# Tuning a minibinder against a bacterial peptidase domain protein

The target is a bacterial Peptidase S24/S26A/S26B/S26C domain-containing protein.

Target sequence: MDERQWAIVAVDALARGEVVQVRPRGHSMRGRIEDGSRVTLAPCLPDDLAVGDVVLARVRGWLLVLHQIVDIQAGRFQIGTTSGRIDGWVSAADIVGRVIAVEESDESFHEI

Starting binder: NEESEKNMTPEQRREFRRLLRELKRLMAIGRRLDKSDSKGAKAAYKATTARAREVSTRMIELNPDYDPEEEFLANQ

Every structure and outcome here comes from a prediction, and none has been measured.

## Helix 3, helix 4 and the loop between them

What happens when the binder takes Q12E in helix 2 and Y45W in helix 3?

Predicted affinity rises, and this candidate becomes the reference, the design that further mutations are made on and compared with. Y45 only grazes target R60 and G61, whereas the larger tryptophan ring rests against both. Binder T57 also gains contact with target I8, though the losses include binder D34's salt bridge to target R60. Position 12 stays off the interface, so W45 is the likelier cause, but the pair is not separated.

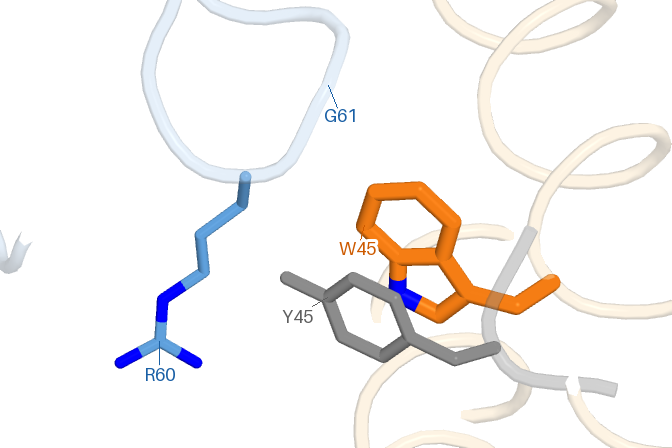
Y45W beside target R60 and G61, with the old side chain in gray, the new one in orange and target residues in blue. These views use one predicted model apiece and draw its polar contacts as dashes; the text follows the consensus of the predictions, so the two can differ.

How does helix 4 respond to E69D with L73Y?

The candidate comes out far behind in the prediction and is dropped. In the reference, E69 hydrogen-bonds to target H67 and L73 lies against target R85. Aspartate may be too short for that bond, or tyrosine too bulky, but the mutant cannot be placed reliably enough to tell.

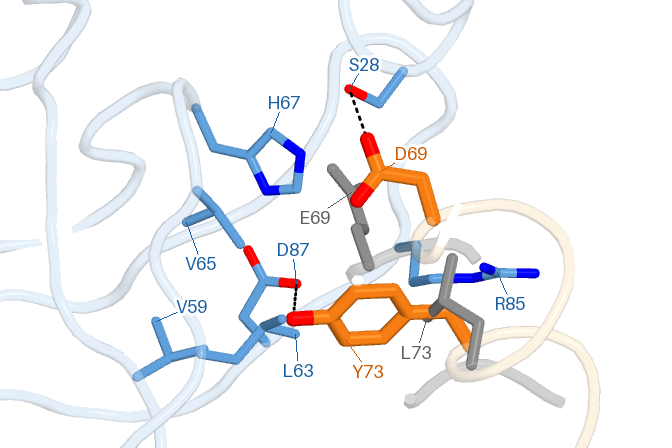
E69D and L73Y with nearby target residues, including H67 and R85.

What about D65P and D67G, in the loop before helix 4?

Predicted affinity falls steeply, so neither is kept. D65 only brushes target R4 and D67 has no lasting partner, yet no trustworthy bound arrangement emerges without them. Proline restricts the backbone and glycine loosens it, so the pair may disturb how the loop positions helix 4.

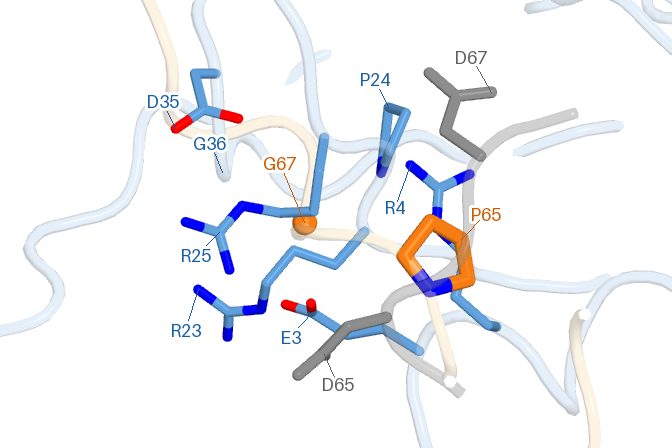
D65P and D67G laid onto the reference pose, with target residues including E3 and R4.

Does S56Y in helix 3 make a difference?

The modelled interaction is essentially unchanged, and serine stays. Tyrosine keeps serine's contact with target W62 and also reaches target L64. Gains and losses elsewhere may cancel: binder E69 adds a hydrogen bond to target S28, for example, while binder F72 leaves target R60.

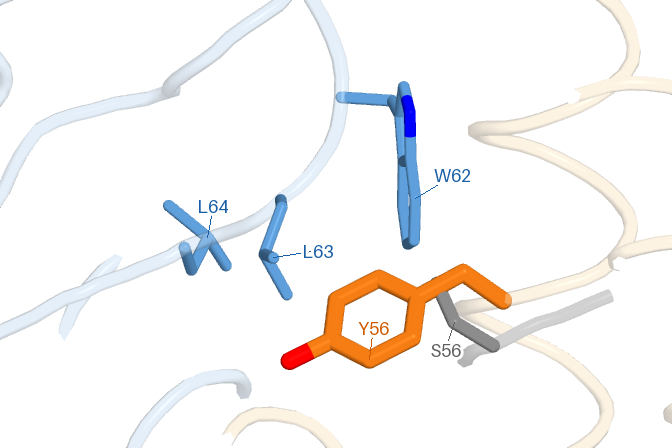
S56Y beside target W62, L63 and L64.

And A52G, one turn earlier in the same helix?

The modelled interaction gets much weaker, and alanine is retained. Its methyl group sits against target W62, and without it the binder finds no dependable placement. Glycine probably costs both a close nonpolar contact and some helix stability.

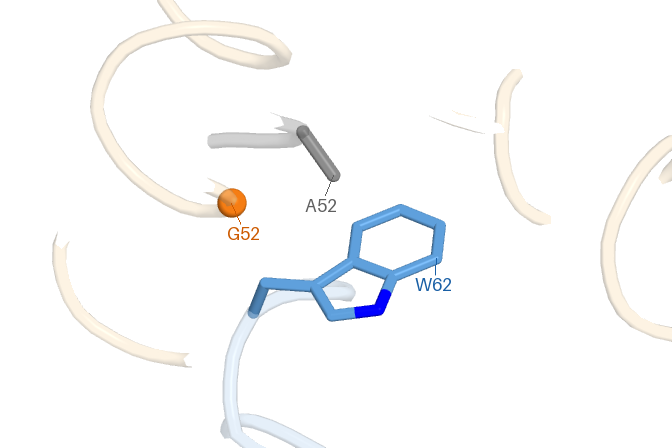
A52G next to target W62.

What follows from pairing N63V in the loop with F72L in helix 4?

Predicted affinity falls, and the reference stands. F72 lies against target R60, W62 and L63, while L72 holds no steady contact and the binder sits differently. Position 63 engages the target in neither form, which suggests that the loss comes from giving up the broad aromatic ring.

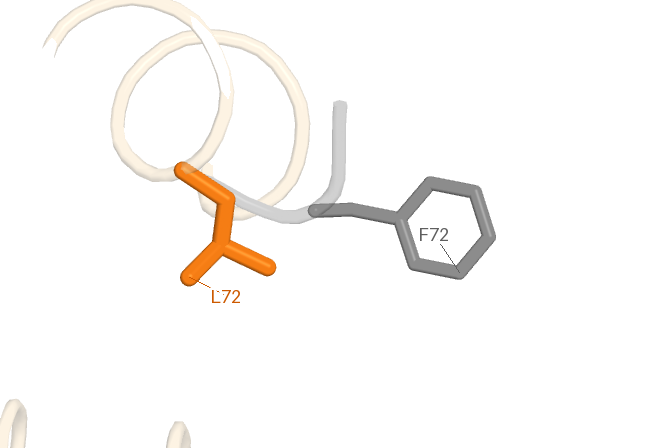
F72L with the old binder laid onto the new pose and no target residue close enough to draw.

How does T49L in helix 3 fare alongside F72N?

This candidate lands far behind in the prediction and is set aside, with its position on the target uncertain. In the reference, T49 meets target G61, where leucine could be crowded. Asparagine also puts a small polar group where F72 covers target R60, W62 and L63. Either mutation could be responsible.

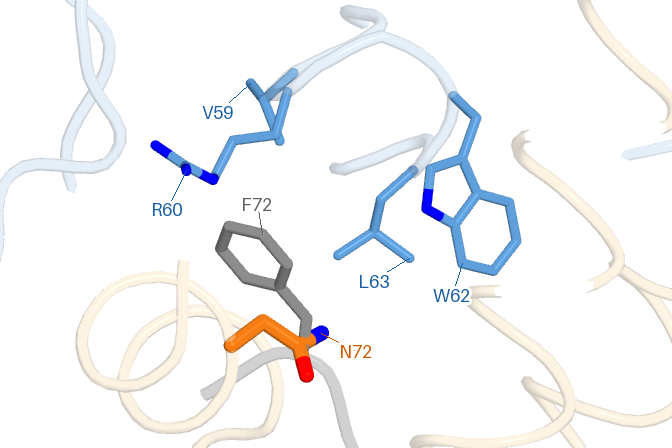
F72N with target V59, R60, W62 and L63.

## Helix 2 and the face of helix 3

What does M27D do in helix 2?

Predicted affinity rises sharply, making this the new reference. Methionine simply leans on target W62. Aspartate keeps that contact, adds a hydrogen bond to it and forms a salt bridge with target R60. A carboxylate suits both an arginine's charge and a tryptophan's hydrogen-bond donor, which likely explains the gain from this single mutation. Binder F72 also gains a backbone hydrogen bond to target R60, while binder R31 now lies against that arginine despite their like charges, and binder W45 loses touch with it.

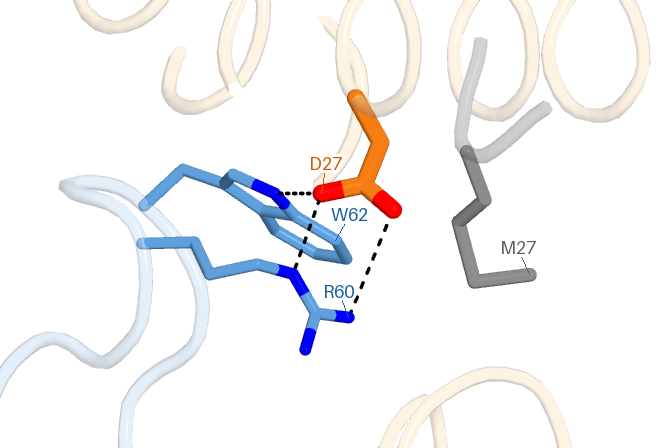
M27D with target R60 and W62.

Where do E61D in helix 3 and L73I in helix 4 leave the design?

They leave it about level in the prediction and are not adopted. Unlike E61, D61 hydrogen-bonds to target Q5, and isoleucine meets target L63 just as leucine now does. The added bond may earn little because it competes with water.

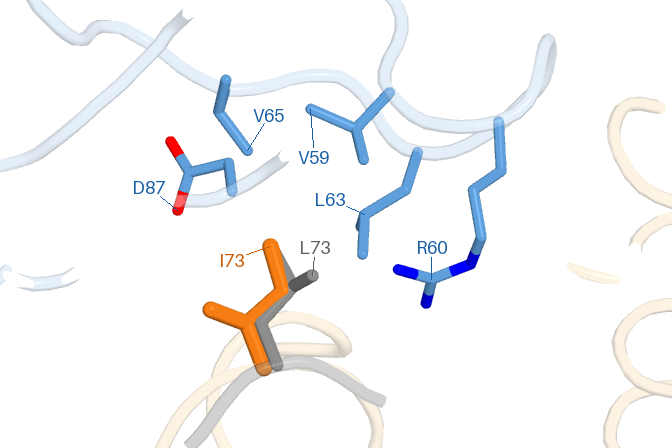
L73I among target residues including L63, V65 and D87.

What if helix 3 carries A52V and E61L?

Predicted affinity falls a long way, and both are discarded. The contacts do not explain this: V52 still touches target W62, and L61 gains a contact with target I8. Branched valine may fit poorly where alanine sits, but E61L cannot be excluded as the cause.

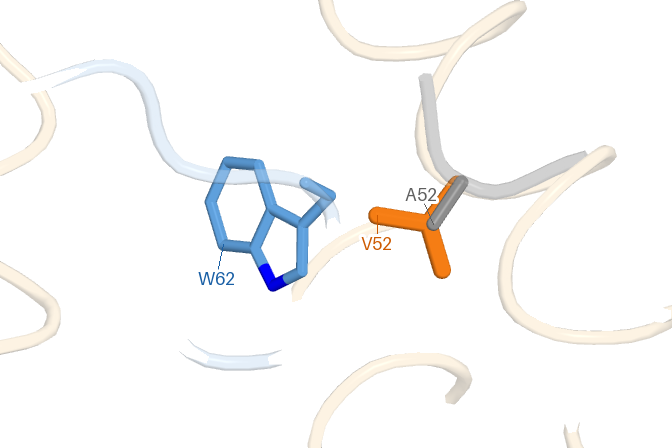
A52V next to target W62.

Does S56Y behave differently with D27 in the binder?

Predicted affinity again holds steady, and S56 remains. Either side chain contacts target W62, and binder I60 picks up target Q5. In both backgrounds, position 56 seems to have room for a ring without profiting from it.

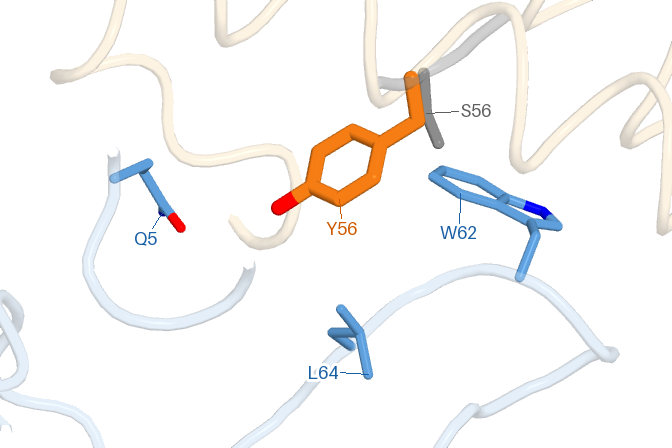
S56Y with target Q5, W62 and L64.

What comes of G30A and R31Q in helix 2?

The modelled interaction is about as strong as before, so the reference is unchanged. Position 30 has no regular partner either way. Glutamine stays against target R60 and removes the pairing of positive charges, while binder P68 loses target W62. The repulsion appears to cost little.

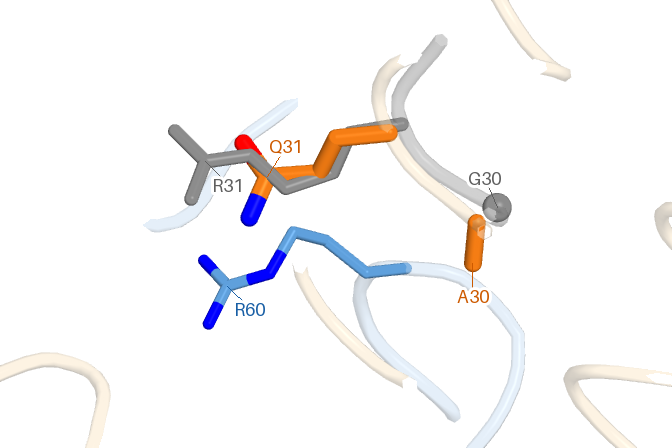
G30A and R31Q near target R60.

## Around the target's R60 to H67 stretch

How does the prediction respond to W45D in helix 3?

The modelled interaction gets weaker, and tryptophan is kept. W45 covers target G61, whereas aspartate makes no lasting contact, and binder P68 also loses target L63. Glycine leaves its backbone accessible, and a broad ring probably covers that surface better than a short, charged group.

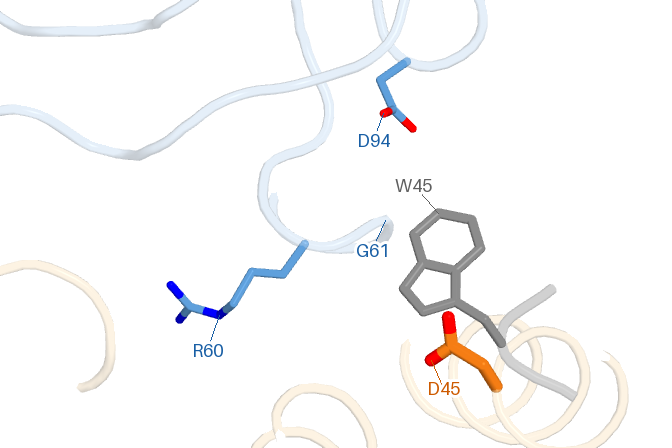
W45D with target R60, G61 and D94.

What is the effect of L73S in helix 4?

The candidate roughly ties in the prediction and is not carried forward. Leucine rests on target L63, while serine only skims target L63, R85 and D87. Binder E69 gains a hydrogen bond to target S28, and binder P68 loses target W62. A hydrophobic side chain at 73 appears dispensable.

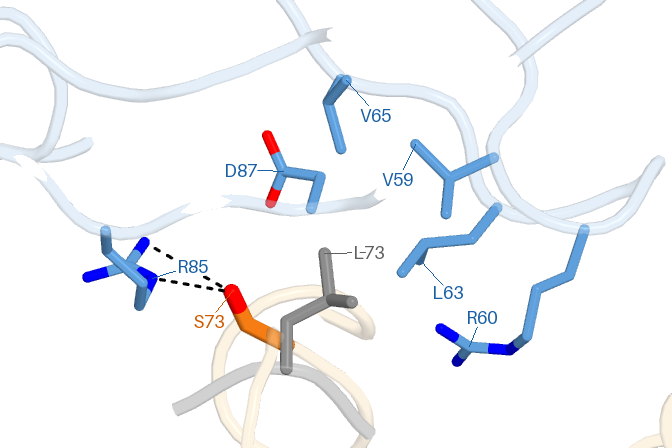
L73S with target residues including L63, R85 and D87.

What happens with the neighbouring helix 4 mutations P68R and E69D?

Predicted affinity falls heavily, and the pair is rejected. P68 contacts target W62 and L63, while R68 keeps only W62, adding a hydrogen bond to its backbone. D69 loses glutamate's hold on target V65 and H67. The binder shifts, pulling its W45, T49 and A52 off target G61 and W62, and a new salt bridge from binder D34 to target R76 evidently does not compensate. Both candidates containing E69D do badly, hinting that length matters, though neither isolates it.

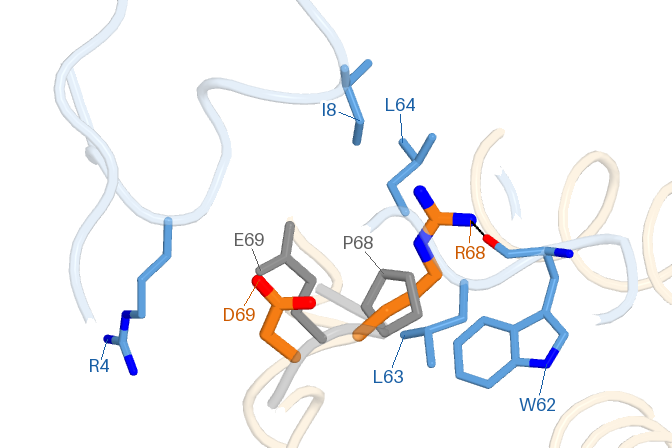
P68R and E69D with the old binder laid onto the new pose, near target residues including W62, L63 and L64.

How do R31V in helix 2 and E61A in helix 3 compare with the reference?

Predicted affinity hardly moves, and neither is retained. Valine scarcely reaches target R60, which R31 lies against, and position 61 has no steady partner in either form. Lost packing and relieved repulsion may offset each other.

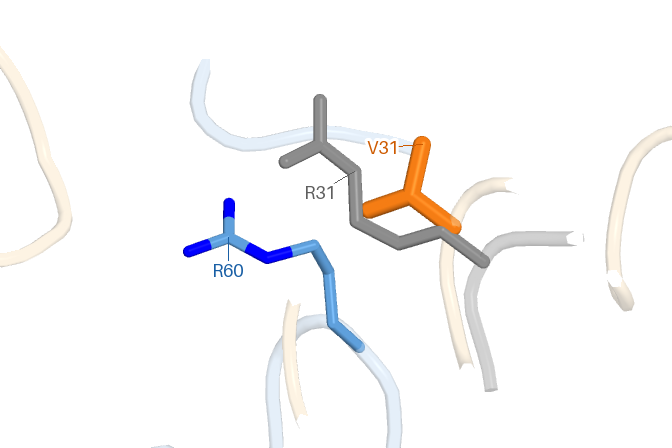
R31V near target R60.

And if helix 4 takes E69N together with F72T?

The modelled interaction becomes far weaker, and the reference stays. E69 touches target V65 and bonds to target H67, while F72 covers target W62 and L63 and makes a backbone hydrogen bond to target R60. The smaller replacements plausibly cannot span this surface, but there is no credible model of their complex to show which matters more.

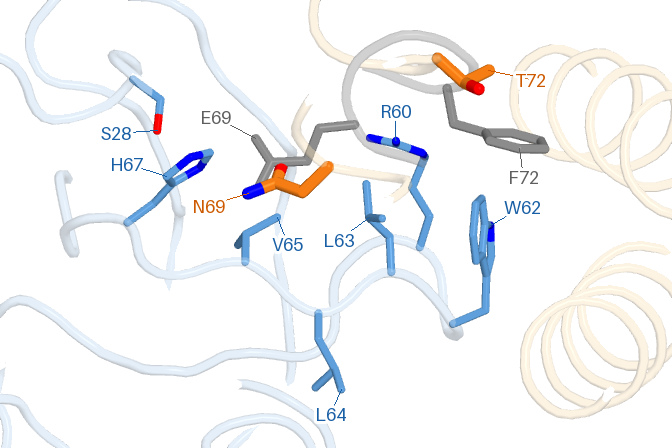
E69N and F72T with target residues including W62, L63, V65 and H67.

## The edge of the interface

What do K6L in helix 1 and P64S in the loop after helix 3 bring?

The candidate comes out ahead in the prediction and becomes the reference. Position 6 makes no steady target contact before or after. P64 grazes target D2 and R4, S64 grazes target Q5, and binder I60 now settles against that glutamine. These contacts explain little, since I60 gains the same partner with S56Y to no benefit. An effect on the binder's own fold is possible from either mutation.

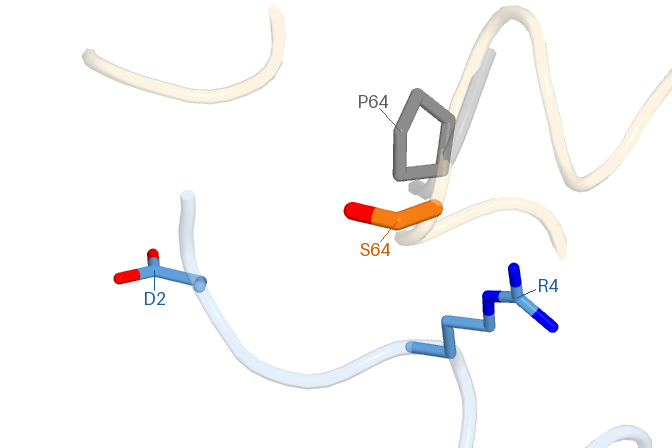
P64S with target D2 and R4.

## The whole interface

The best design carries K6L, Q12E, M27D, Y45W and P64S, and its predicted affinity is far above that of the starting binder.

Final binder: NEESELNMTPEERREFRRLLRELKRLDAIGRRLDKSDSKGAKAAWKATTARAREVSTRMIELNSDYDPEEEFLANQ

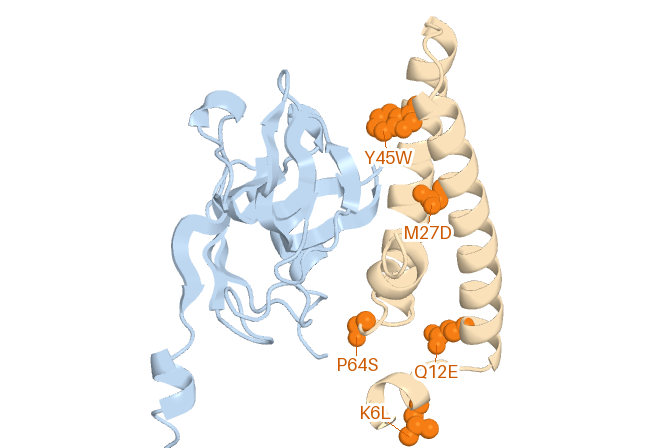
The final complex, with the target in pale blue, the binder in pale orange and side chains that differ from the start as orange spheres.

What does this target want from a binder?

The predictions favor a binder that surrounds target W62, here with its L23, D27, A52, R53, S56, P68 and F72. The clearest preference is for aspartate at binder position 27, where it engages both target R60 and W62. They also favor a large aromatic at 45 over target G61, and alanine at 52. Evidence from paired mutations supports keeping phenylalanine at 72 against target W62 and L63, and glutamate at 69 within reach of target H67.

Binder positions 31, 56 and 73 accept some substitutions with little predicted effect, so an extra contact is not in itself a gain. The predictions argue against glycine at 52 and aspartate at 45 and, less conclusively, against valine at 52, shorter side chains at 69 and 72, and combining proline at 65 with glycine at 67.